# Designing a minibinder for flesh fly transferrin

The target is a transferrin-like domain of transferrin, an iron-binding protein, from the flesh fly Sarcophaga peregrina. Its site consists mostly of loops, with some helix and strand residues. The binder has 94 residues and three helices. All structures and outcomes here are computed, not measured.

Target sequence: YRMCVPQKYYEDCLNLLKDPSEAGIRMECVAGRDRIDCLDKINQRKADVLASEPEDMYVAYHTKNSDYKVISEIRTQEDKDAAFRYEGIILVKKNSNIHSLKELRGAKSCHTGFGRNVGFKIPVTKLKNAHILKVSMDPELTATERELKALSEFFSESCLVGTYSPYPETDRLLKKKYPNLCALCEKPEQCNYPDKFSGYDGAIRCLDKGKGEVAFTKVQFIKKYFGMVPGVTAEGDPSEFEYLCEDGSRRPLNGPACSWAQRPWTGYISNVDAVSGDEKLHNLQHRLEKFFENGLHAENKEAASHLLINPNAVYHSKPQAVDPKEYLEKAGYKDVIERDG

Starting binder, the first running best: SYRELEDRLEALHNEFFELLDQLDDALSSDDPEYKESEARRIIEKLFDVMGEMLEILFEMLESIDGDDQEEYFKYIFKLFEAQFGEIEEIIEQH

Predicted starting complex, target first:
């Protein structure tokens, strides 16, 4: 089997193959210009497998006349049994009057920051697709400004820190045009890092200690902020808060969360010819497992890391090959990637 | 060509935020070896992206009238100060 890697990692791939191998580690390295070229090589049957991020899987399923398959995941030891890498959630106070996604309109919102997945991209995308948030199609506005305008009209006040544009003057102008997006921040006039109400825990703090009414963050930081992880001191009282579910129900923090979007795992992508039928799939997965195990024990940890084989990473074979589209849709992540901006 | 630089700059800016999310996720791990290895890899990518953005911004700076160049340079400095601040805040939260 031929592992395709970007050219800059070709020597790293060769270094991982130098270890003595049993018959189960017969892999070759093929260089592509980049990961997109590697996808093309897999489609042309010039390569068999590529380590892929969810964003690469998105490109894969939009390639015409292609038949890519996701066959395995690179998980972490601590979350090896989790279906998803992380989960995005909506946090409200227990006695809040917010009982649906529609009732988020006019709320004071706490975000991790501009351009962040759980605090910005997911809220915009999920609310737009539910027909609750109206994003303008004004051709005079950039995709970024359309989203900022939509959020500024939807929420009464927010803390959304960060650089809204790579153009220095444009960032300042956007913050002047939509000043309510900064109003809940510790330093509204800066509306940028550092700010105690930014990031995963800062969004929670904005709700708990600030003036926020809703926070968009990830479930892992709920556990951390409220001291539900061994050895961590709580910053607030978890009994005062609930998850808001997509269906309008509430869940207490001391039970299972409800999430409205998840990031799927990084994994390996192949083509249908390489993995059609249980024997072919098993053979490639077994060789990948051996390659991955050699990478975990490699003397050159940097080379392994460049190939996504980090210490305590866990190779997870999927029971069946999965279409990239279905893989992303199961997590609700397809819509996040497809957004304009 | 100026349009091409703008399009590349916006794509790199979006990639910077994607890498920030990846850094924050990596640092959330309880395993110190995993945290260190993954964070280093992602920080290398962040610096590569920031370096490409800097090259583009200086290319654009050379096309600006000399009277406006000093102000534009101050804006570039503010951008990178904010980007370093974002990275530092994520690290300090862990």
């Amino acid at each position: 089997y031929r592992m395709c890697v970007p050219q800059k990692y070709y020597e790293d791939c060769l270094n991982l193959l130098k270890d003595p191998s049993e018959a189960g580690i017969r892999m070759e390295c093929v260089a592509g210009r980049d990961r997109i070229d590697c996808l093309d090589k897999i489609n042309q049957r010039k390569a068999d497998v590529l380590a892929s991020e969810p964003e690469d899987m998105y490109v894969a399923y939009h390639t015409k006349n292609s038949d890519y398959k996701v066959i395995s995941e690179i998980r972490t030891q601590e979350d090896k049994d989790a279906a998803f890498r992380y989960e995005g959630i909506i946090l409200v106070k227990k006695n809040s009057n917010i009982h649906s996604l529609k009732e988020l309109r006019g709320a004071k919102s706490c975000h991790t920051g501009f351009g962040r997945n759980v605090g910005f991209k997911i809220p915009v995308t999920k609310l737009k697709n539910a027909h609750i948030l109206k994003v303008s199609m004004d051709p005079e506005l950039t995709a970024t400004e359309r989203e900022l305008k939509a959020l500024s009209e939807f929420f009464s006040e927010s803390c959304l820190v960060g650089t809204y544009s790579p153009y220095p003057e444009t960032d300042r102008l956007l913050k002047k045009k939509y000043p309510n997006l900064c109003a809940l921040c510790e330093k509204p006039e800066q509306c940028n890092y550092p700010d105690k109400f930014s990031g995963y825990d800062g969004a929670i703090r904005c709700l708990d200690k600030g003036k926020g009414e809703v926070a968009f963050t990830k479930v892992q930081f709920i556990k951390k902020y409220f001291g539900m992880v061994p050895g961590v001191t709580a910053e607030g009282d978890p009994s005062e808060f609930e998850y808001l579910c997509e269906d309008g129900s509430r869940r207490p923090l001391n039970g299972p969360a409800c999430s409205w979007a998840q990031r799927p795992w990084t994994g390996y992508i192949s083509n249908v010819d390489a993995v059609s039928g249980d024997e072919k799939l098993h053979n490639l997965q077994h060789r990948l497992e051996k390659f991955f195990e050699n990478g975990l024990h490699a003397e050159n940890k940097e080379a392994a890391s460049h190939l996504l084989i980090n210490p305590n990473a866990v190779y997870h074979s999927k029971p069946q090959a999965v279409d990239p589209k279905e893989y992303l849709e199961k997590a609700g992540y397809k819509d996040v990637i497809e957004r304009d901006g | 060509s100026y349009r091409e630089l703008e399009d590349r700059l916006e794509a790199l800016h979006n990639e910077f935020f994607e890498l920030l999310d990846q850094l924050d996720d990596a640092l959330s791990s309880d395993d110190p070896e995993y945290k260190e290895s993954e964070a280093r890899r992602i920080i290398e990518k962040l610096f590569d992206v920031m370096g490409e953005m800097l090259e583009i911004l200086f290319e654009m700076l050379e096309s600006i009238d000399g009277d406006d160049q000093e102000e534009y340079f101050k804006y570039i400095f503010k951008l990178f100060e904010a980007q370093f601040g974002e990275i530092e805040e994520i690290i300090e939260q862990h």

## Mutant 1

Binder Gln93, in helix 3, hydrogen-bonds to target Ser198, Asp201 and Lys224. What does Gln93 to Glu do?

Result: Predicted binding is essentially unchanged, and the edit is dropped. Glu93 loses those bonds and sits near the like-charged Asp201, at surprisingly little cost.

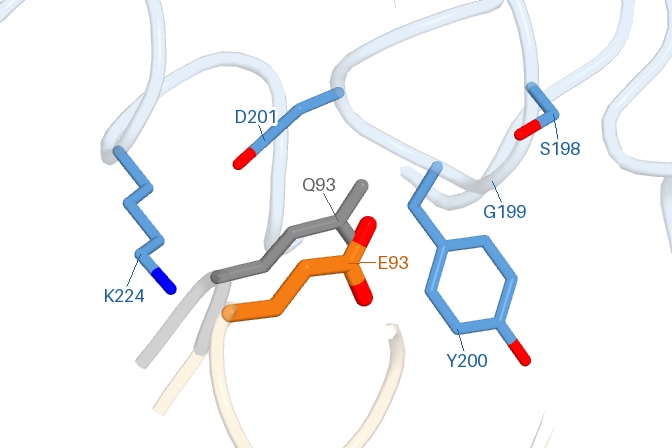
Gln93 to Glu near target Ser198, Asp201 and Lys224, with the old side chain gray, the new one orange and target residues blue. Each close-up shows one of several predicted models, with close polar atoms joined by dashes; a bond that most other predictions lack is treated as absent in the text.

## Mutant 2

Binder loop residue Asp31 hydrogen-bonds to target Asn312, while Ile76 in helix 3 grazes target Pro168. How do Asp31 to Asn and Ile76 to Trp fare?

Result: The modelled interface deteriorates, so neither is kept. The binder sits differently, and neither new residue holds a steady contact. Tryptophan's bulk may be responsible.

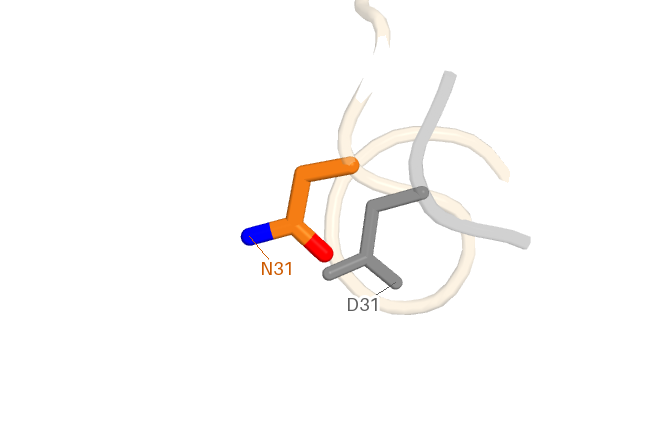
Asp31 to Asn, with the old binder overlaid on the new pose and no target residue close enough to draw.

## Mutant 3

Binder His13, in helix 1, hydrogen-bonds to target Thr163's backbone and touches Ser165 and Pro166. Binder Tyr75, in helix 3, meets target Pro168, Glu169 and Arg172. What follows from His13 to Ser and Tyr75 to His?

Result: This mutant is less likely to bind, by the model, and is discarded. Ser13 reaches only Pro166 and His75 only Pro168, suggesting that smaller side chains cover this stretch poorly.

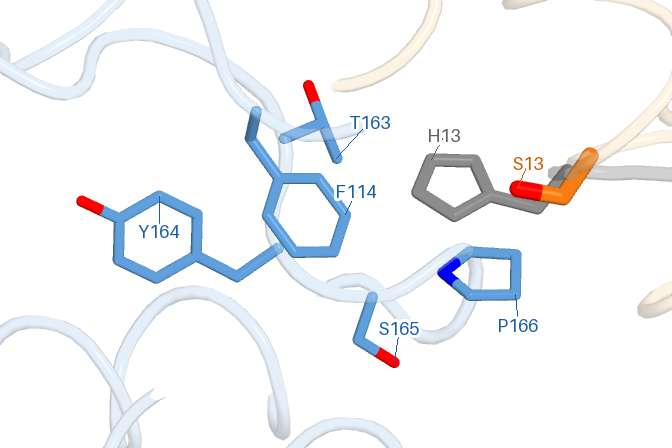
His13 to Ser beside target Thr163, Ser165 and Pro166.

## Mutant 4

Binder Phe17, in helix 1, rests against target Phe114 and Gly115. What about Phe17 to His?

Result: Predicted binding is improved, making this the running best. His17 keeps both contacts and hydrogen-bonds to the backbone of target Phe114 and Thr163. A polar ring probably suits this exposed loop backbone.

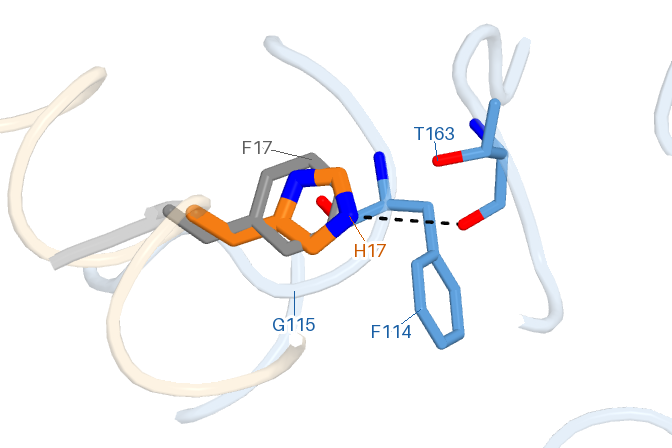
Phe17 to His beside target Phe114, Gly115 and Thr163.

## Mutant 5

In helix 1, binder Asn14 hydrogen-bonds to target Lys121. Binder Asp21 forms a salt bridge with target Arg116 and hydrogen-bonds to Tyr86 and Tyr200. What happens with Asn14 to Tyr and Asp21 to Tyr?

Result: The pair is predicted to be very harmful and is rejected. The model cannot place the binder reliably. Large rings may crowd these polar contacts.

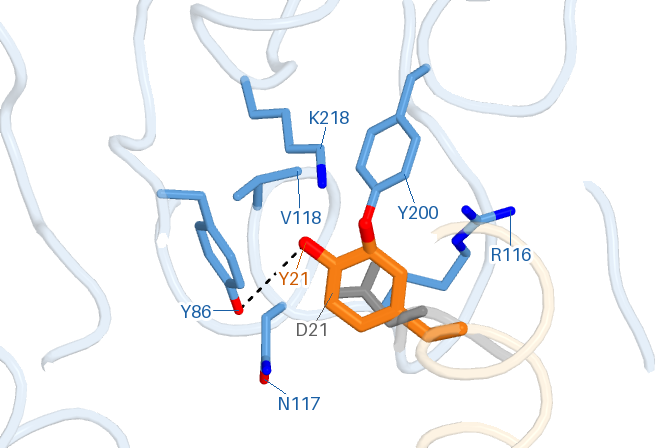
Asp21 to Tyr near target Tyr86, Arg116 and Tyr200.

## Mutant 6

Binder Arg40, in helix 2, has no lasting target contact, while Glu89 in helix 3 touches target Tyr193 and Pro194. Do Arg40 to His and Glu89 to Met matter?

Result: They are predicted to be harmless, but are not kept. His40 brushes target Glu302, and Met89 retains the old contacts and adds Asp195. Position 89 apparently needs no charge.

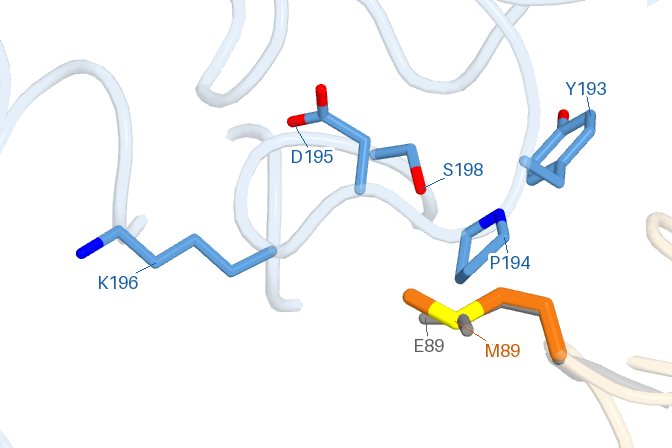
Glu89 to Met near target Tyr193, Pro194 and Asp195.

## Mutant 7

Binder Asp21 bonds to target Tyr86, Arg116 and Tyr200, while Met53 in helix 2 skims target Pro166. How do Asp21 to Ala and Met53 to Arg perform?

Result: Predicted binding is sharply reduced, and both are dropped. No trustworthy arrangement emerges. Alanine's side chain cannot hydrogen-bond, and arginine may disturb the binder's core; either could be responsible.

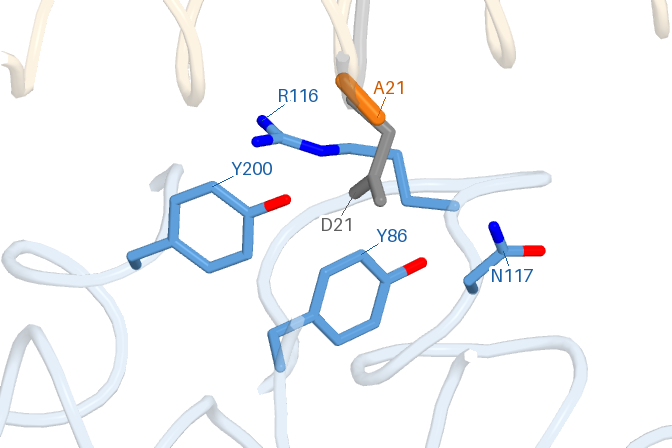
Asp21 to Ala near target Tyr86, Arg116 and Tyr200.

## Mutant 8

Binder Leu20, in helix 1, makes no steady contact, and Glu33 in helix 2 touches target Pro311. What comes of Leu20 to Ile and Glu33 to Ala?

Result: The modelled interface holds about level, and the running best stands. Ile20 reaches target Arg116, while Ala33 gives up Pro311, a contact that seems dispensable.

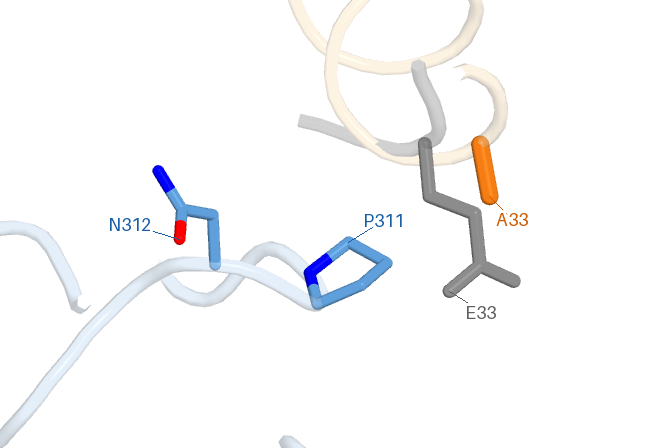
Glu33 to Ala near target Pro311 and Asn312.

## Mutant 9

Binder Glu86, in helix 3, lies against target Tyr193. What does Glu86 to Arg do?

Result: By the model, this mutant is far less likely to bind, so Glu86 stays. Arg86 keeps Tyr193 and hydrogen-bonds to target Thr163, while binder His13 loses a bond to that residue. The contacts hardly explain so large a drop; the charge reversal may contribute.

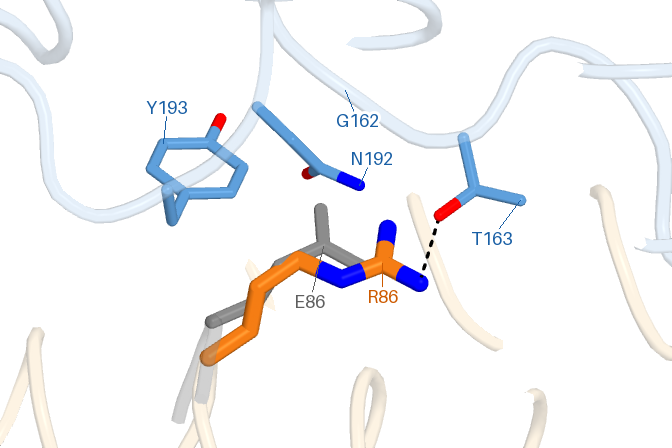
Glu86 to Arg near target Thr163 and Tyr193.

## Mutant 10

In helix 1, binder Glu6 grazes target Tyr167, and Leu9 nestles against Pro166 and Tyr167. How do Glu6 to Asp and Leu9 to Phe fare?

Result: The modelled interface deteriorates badly, and neither is kept. The binder's placement becomes uncertain. A rigid ring may fit poorly where leucine sat, though Asp6 could also contribute.

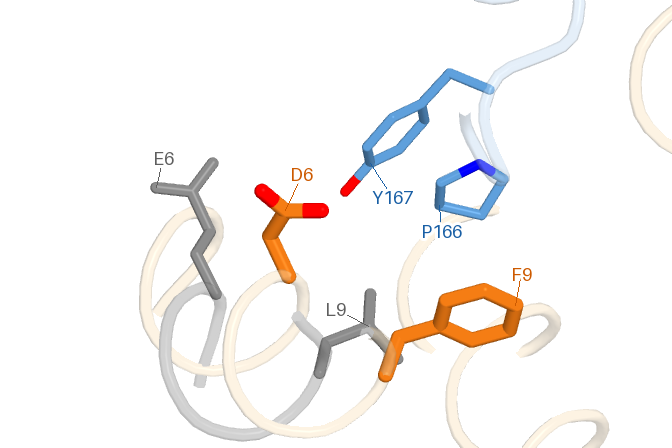
Leu9 to Phe and Glu6 to Asp near target Pro166 and Tyr167.

## Mutant 11

Binder Leu9 touches target Pro166 and Tyr167, and Glu38 in helix 2 hydrogen-bonds to target Asn310. What about Leu9 to Met with Glu38 to Leu?

Result: Predicted binding is greatly reduced, so both are discarded. Met9 keeps leucine's partners, but Leu38 loses the target, and binder Asp21 loses its bonds to target Tyr86 and Tyr200. Which edit matters more is unclear.

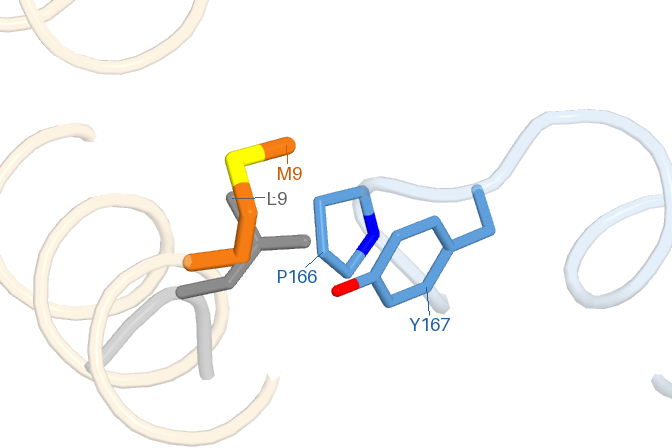
Leu9 to Met beside target Pro166 and Tyr167.

## Mutant 12

Binder Glu89 touches target Tyr193 and Pro194. What does Glu89 to Gln change?

Result: The edit is predicted to be harmless and is not adopted. Gln89 adds hydrogen bonds to target Ser198 and the Asp195 backbone, perhaps offset by binder Asp21 losing its tyrosine bonds.

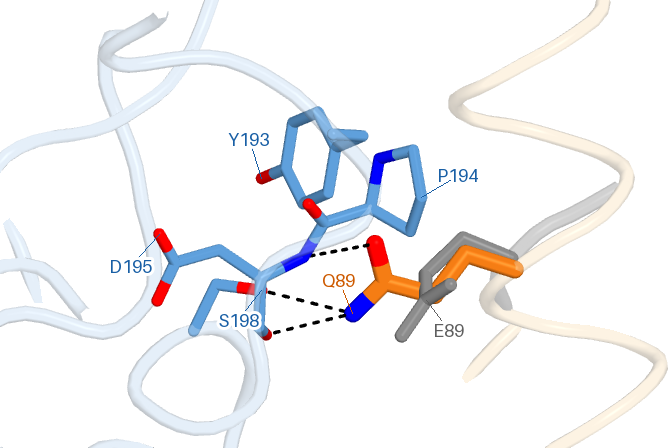
Glu89 to Gln near target Tyr193, Asp195 and Ser198.

## Mutant 13

Binder Tyr75 touches target Pro168 and Glu169, and His94, at the binder's end, touches target Phe221. What follows from Tyr75 to Trp and His94 to Tyr?

Result: This mutant is more likely to bind, by the model, and becomes the running best. Both residues keep their partners. Larger aromatic faces may cover the proline and phenylalanine better, though neither edit is tested alone.

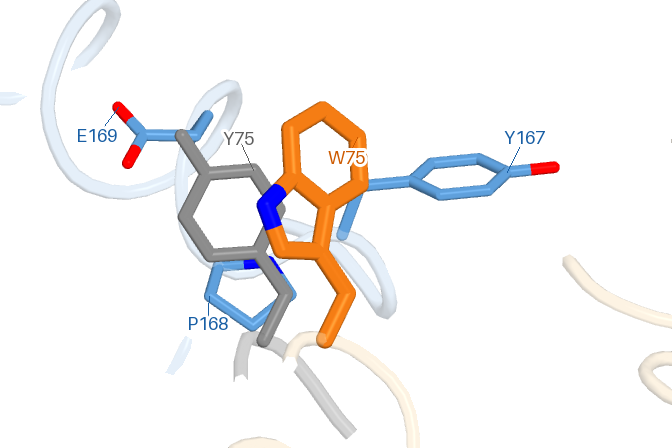
Tyr75 to Trp near target Tyr167, Pro168 and Glu169.

## Mutant 14

Binder Leu9 touches target Pro166 and Tyr167, while neighbouring Glu10 hydrogen-bonds to target Thr144. How do Leu9 to Arg and Glu10 to Tyr perform?

Result: Together they are predicted to be harmful, and are dropped. Arg9 touches only Tyr167, while Tyr10 trades Thr144 for Pro166 and Tyr167. Leucine's shape may suit this patch best, although every replacement comes with a second edit.

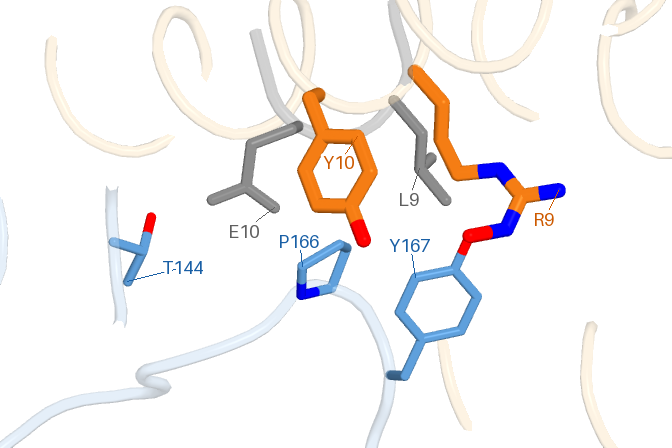
Leu9 to Arg and Glu10 to Tyr near target Thr144, Pro166 and Tyr167.

## Mutant 15

Binder Asp21 bonds to target Tyr86, Arg116 and Tyr200, while Gln93 now only brushes target Ser198 and Asp201. What happens with Asp21 to Asn and Gln93 to Glu?

Result: The modelled interface improves, giving a new running best. The binder shifts, and Asn21 hydrogen-bonds to target Asn117 and the Gly115 backbone. Glu93 touches target Phe221 and bonds to the backbone of Tyr200 and Asp201, despite the latter's like charge. Binder Asp24 gains a salt bridge with target Lys218.

An amide can both donate and accept hydrogen bonds, which probably suits this loop. Glu93 alone makes little difference in mutant 1, but that background differs, so the credit cannot be divided.

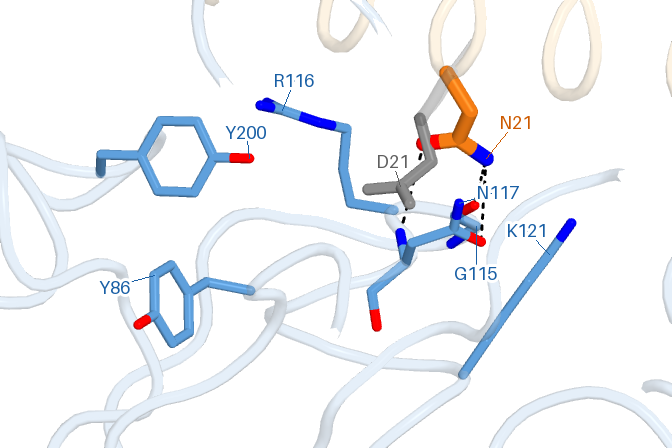
Asp21 to Asn near target Gly115, Arg116 and Asn117.

## Mutant 16

Binder Asp31 touches target Asn312. What does Asp31 to Asn do alone?

Result: Predicted binding is about unchanged, and the edit is not kept. Asn31 instead bonds to target Ser305's backbone and touches Leu308. This tolerance hints that Trp76 causes the decline in mutant 2.

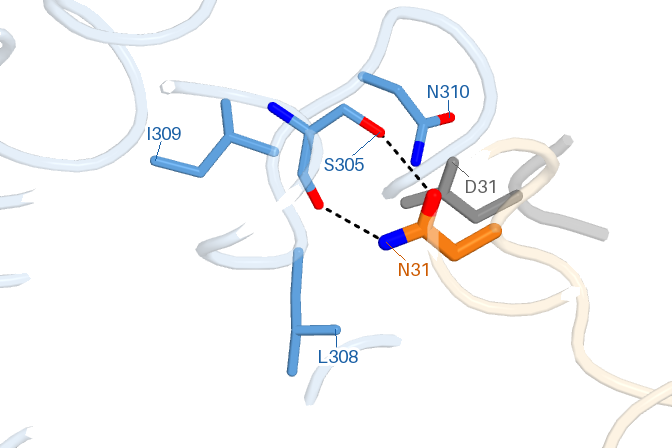
Asp31 to Asn near target Ser305 and Leu308, with the old binder overlaid on the new pose.

## The final design

Mutant 15 is the overall best, carrying Phe17 to His, Asp21 to Asn, Tyr75 to Trp, Gln93 to Glu and His94 to Tyr. Its predicted binding is far better than the starting design's, and its interface is modelled with confidence.

Final sequence: SYRELEDRLEALHNEFHELLNQLDDALSSDDPEYKESEARRIIEKLFDVMGEMLEILFEMLESIDGDDQEEYFKWIFKLFEAQFGEIEEIIEEY

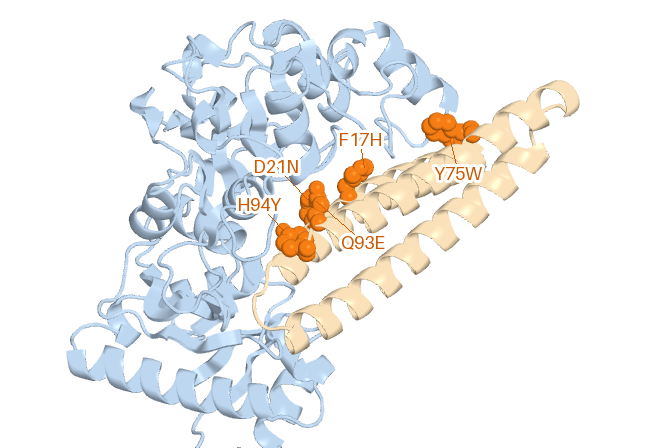
The final complex, with the target pale blue, the binder pale orange and side chains that differ from the start as orange spheres.

## What this target wants

Along target Thr163 to Pro168, the predictions favor binder Leu9, His13 and a large aromatic such as Trp75. At target Phe114 to Asn117, they favor a polar ring at binder position 17 and a compact hydrogen-bonding residue at 21, with Asp24 pairing with target Arg116 and Lys218. Across target Tyr193 to Asp201 and Phe221, they favor binder Glu86, Glu93 and Tyr94.

Binder positions 31, 33, 40 and 89 appear tolerant. The predictions argue against arginine at 86. Less certainly, because those edits come in pairs, they also disfavor replacing Leu9, shrinking 13 or 75, tyrosine or alanine at 21, and tryptophan at 76.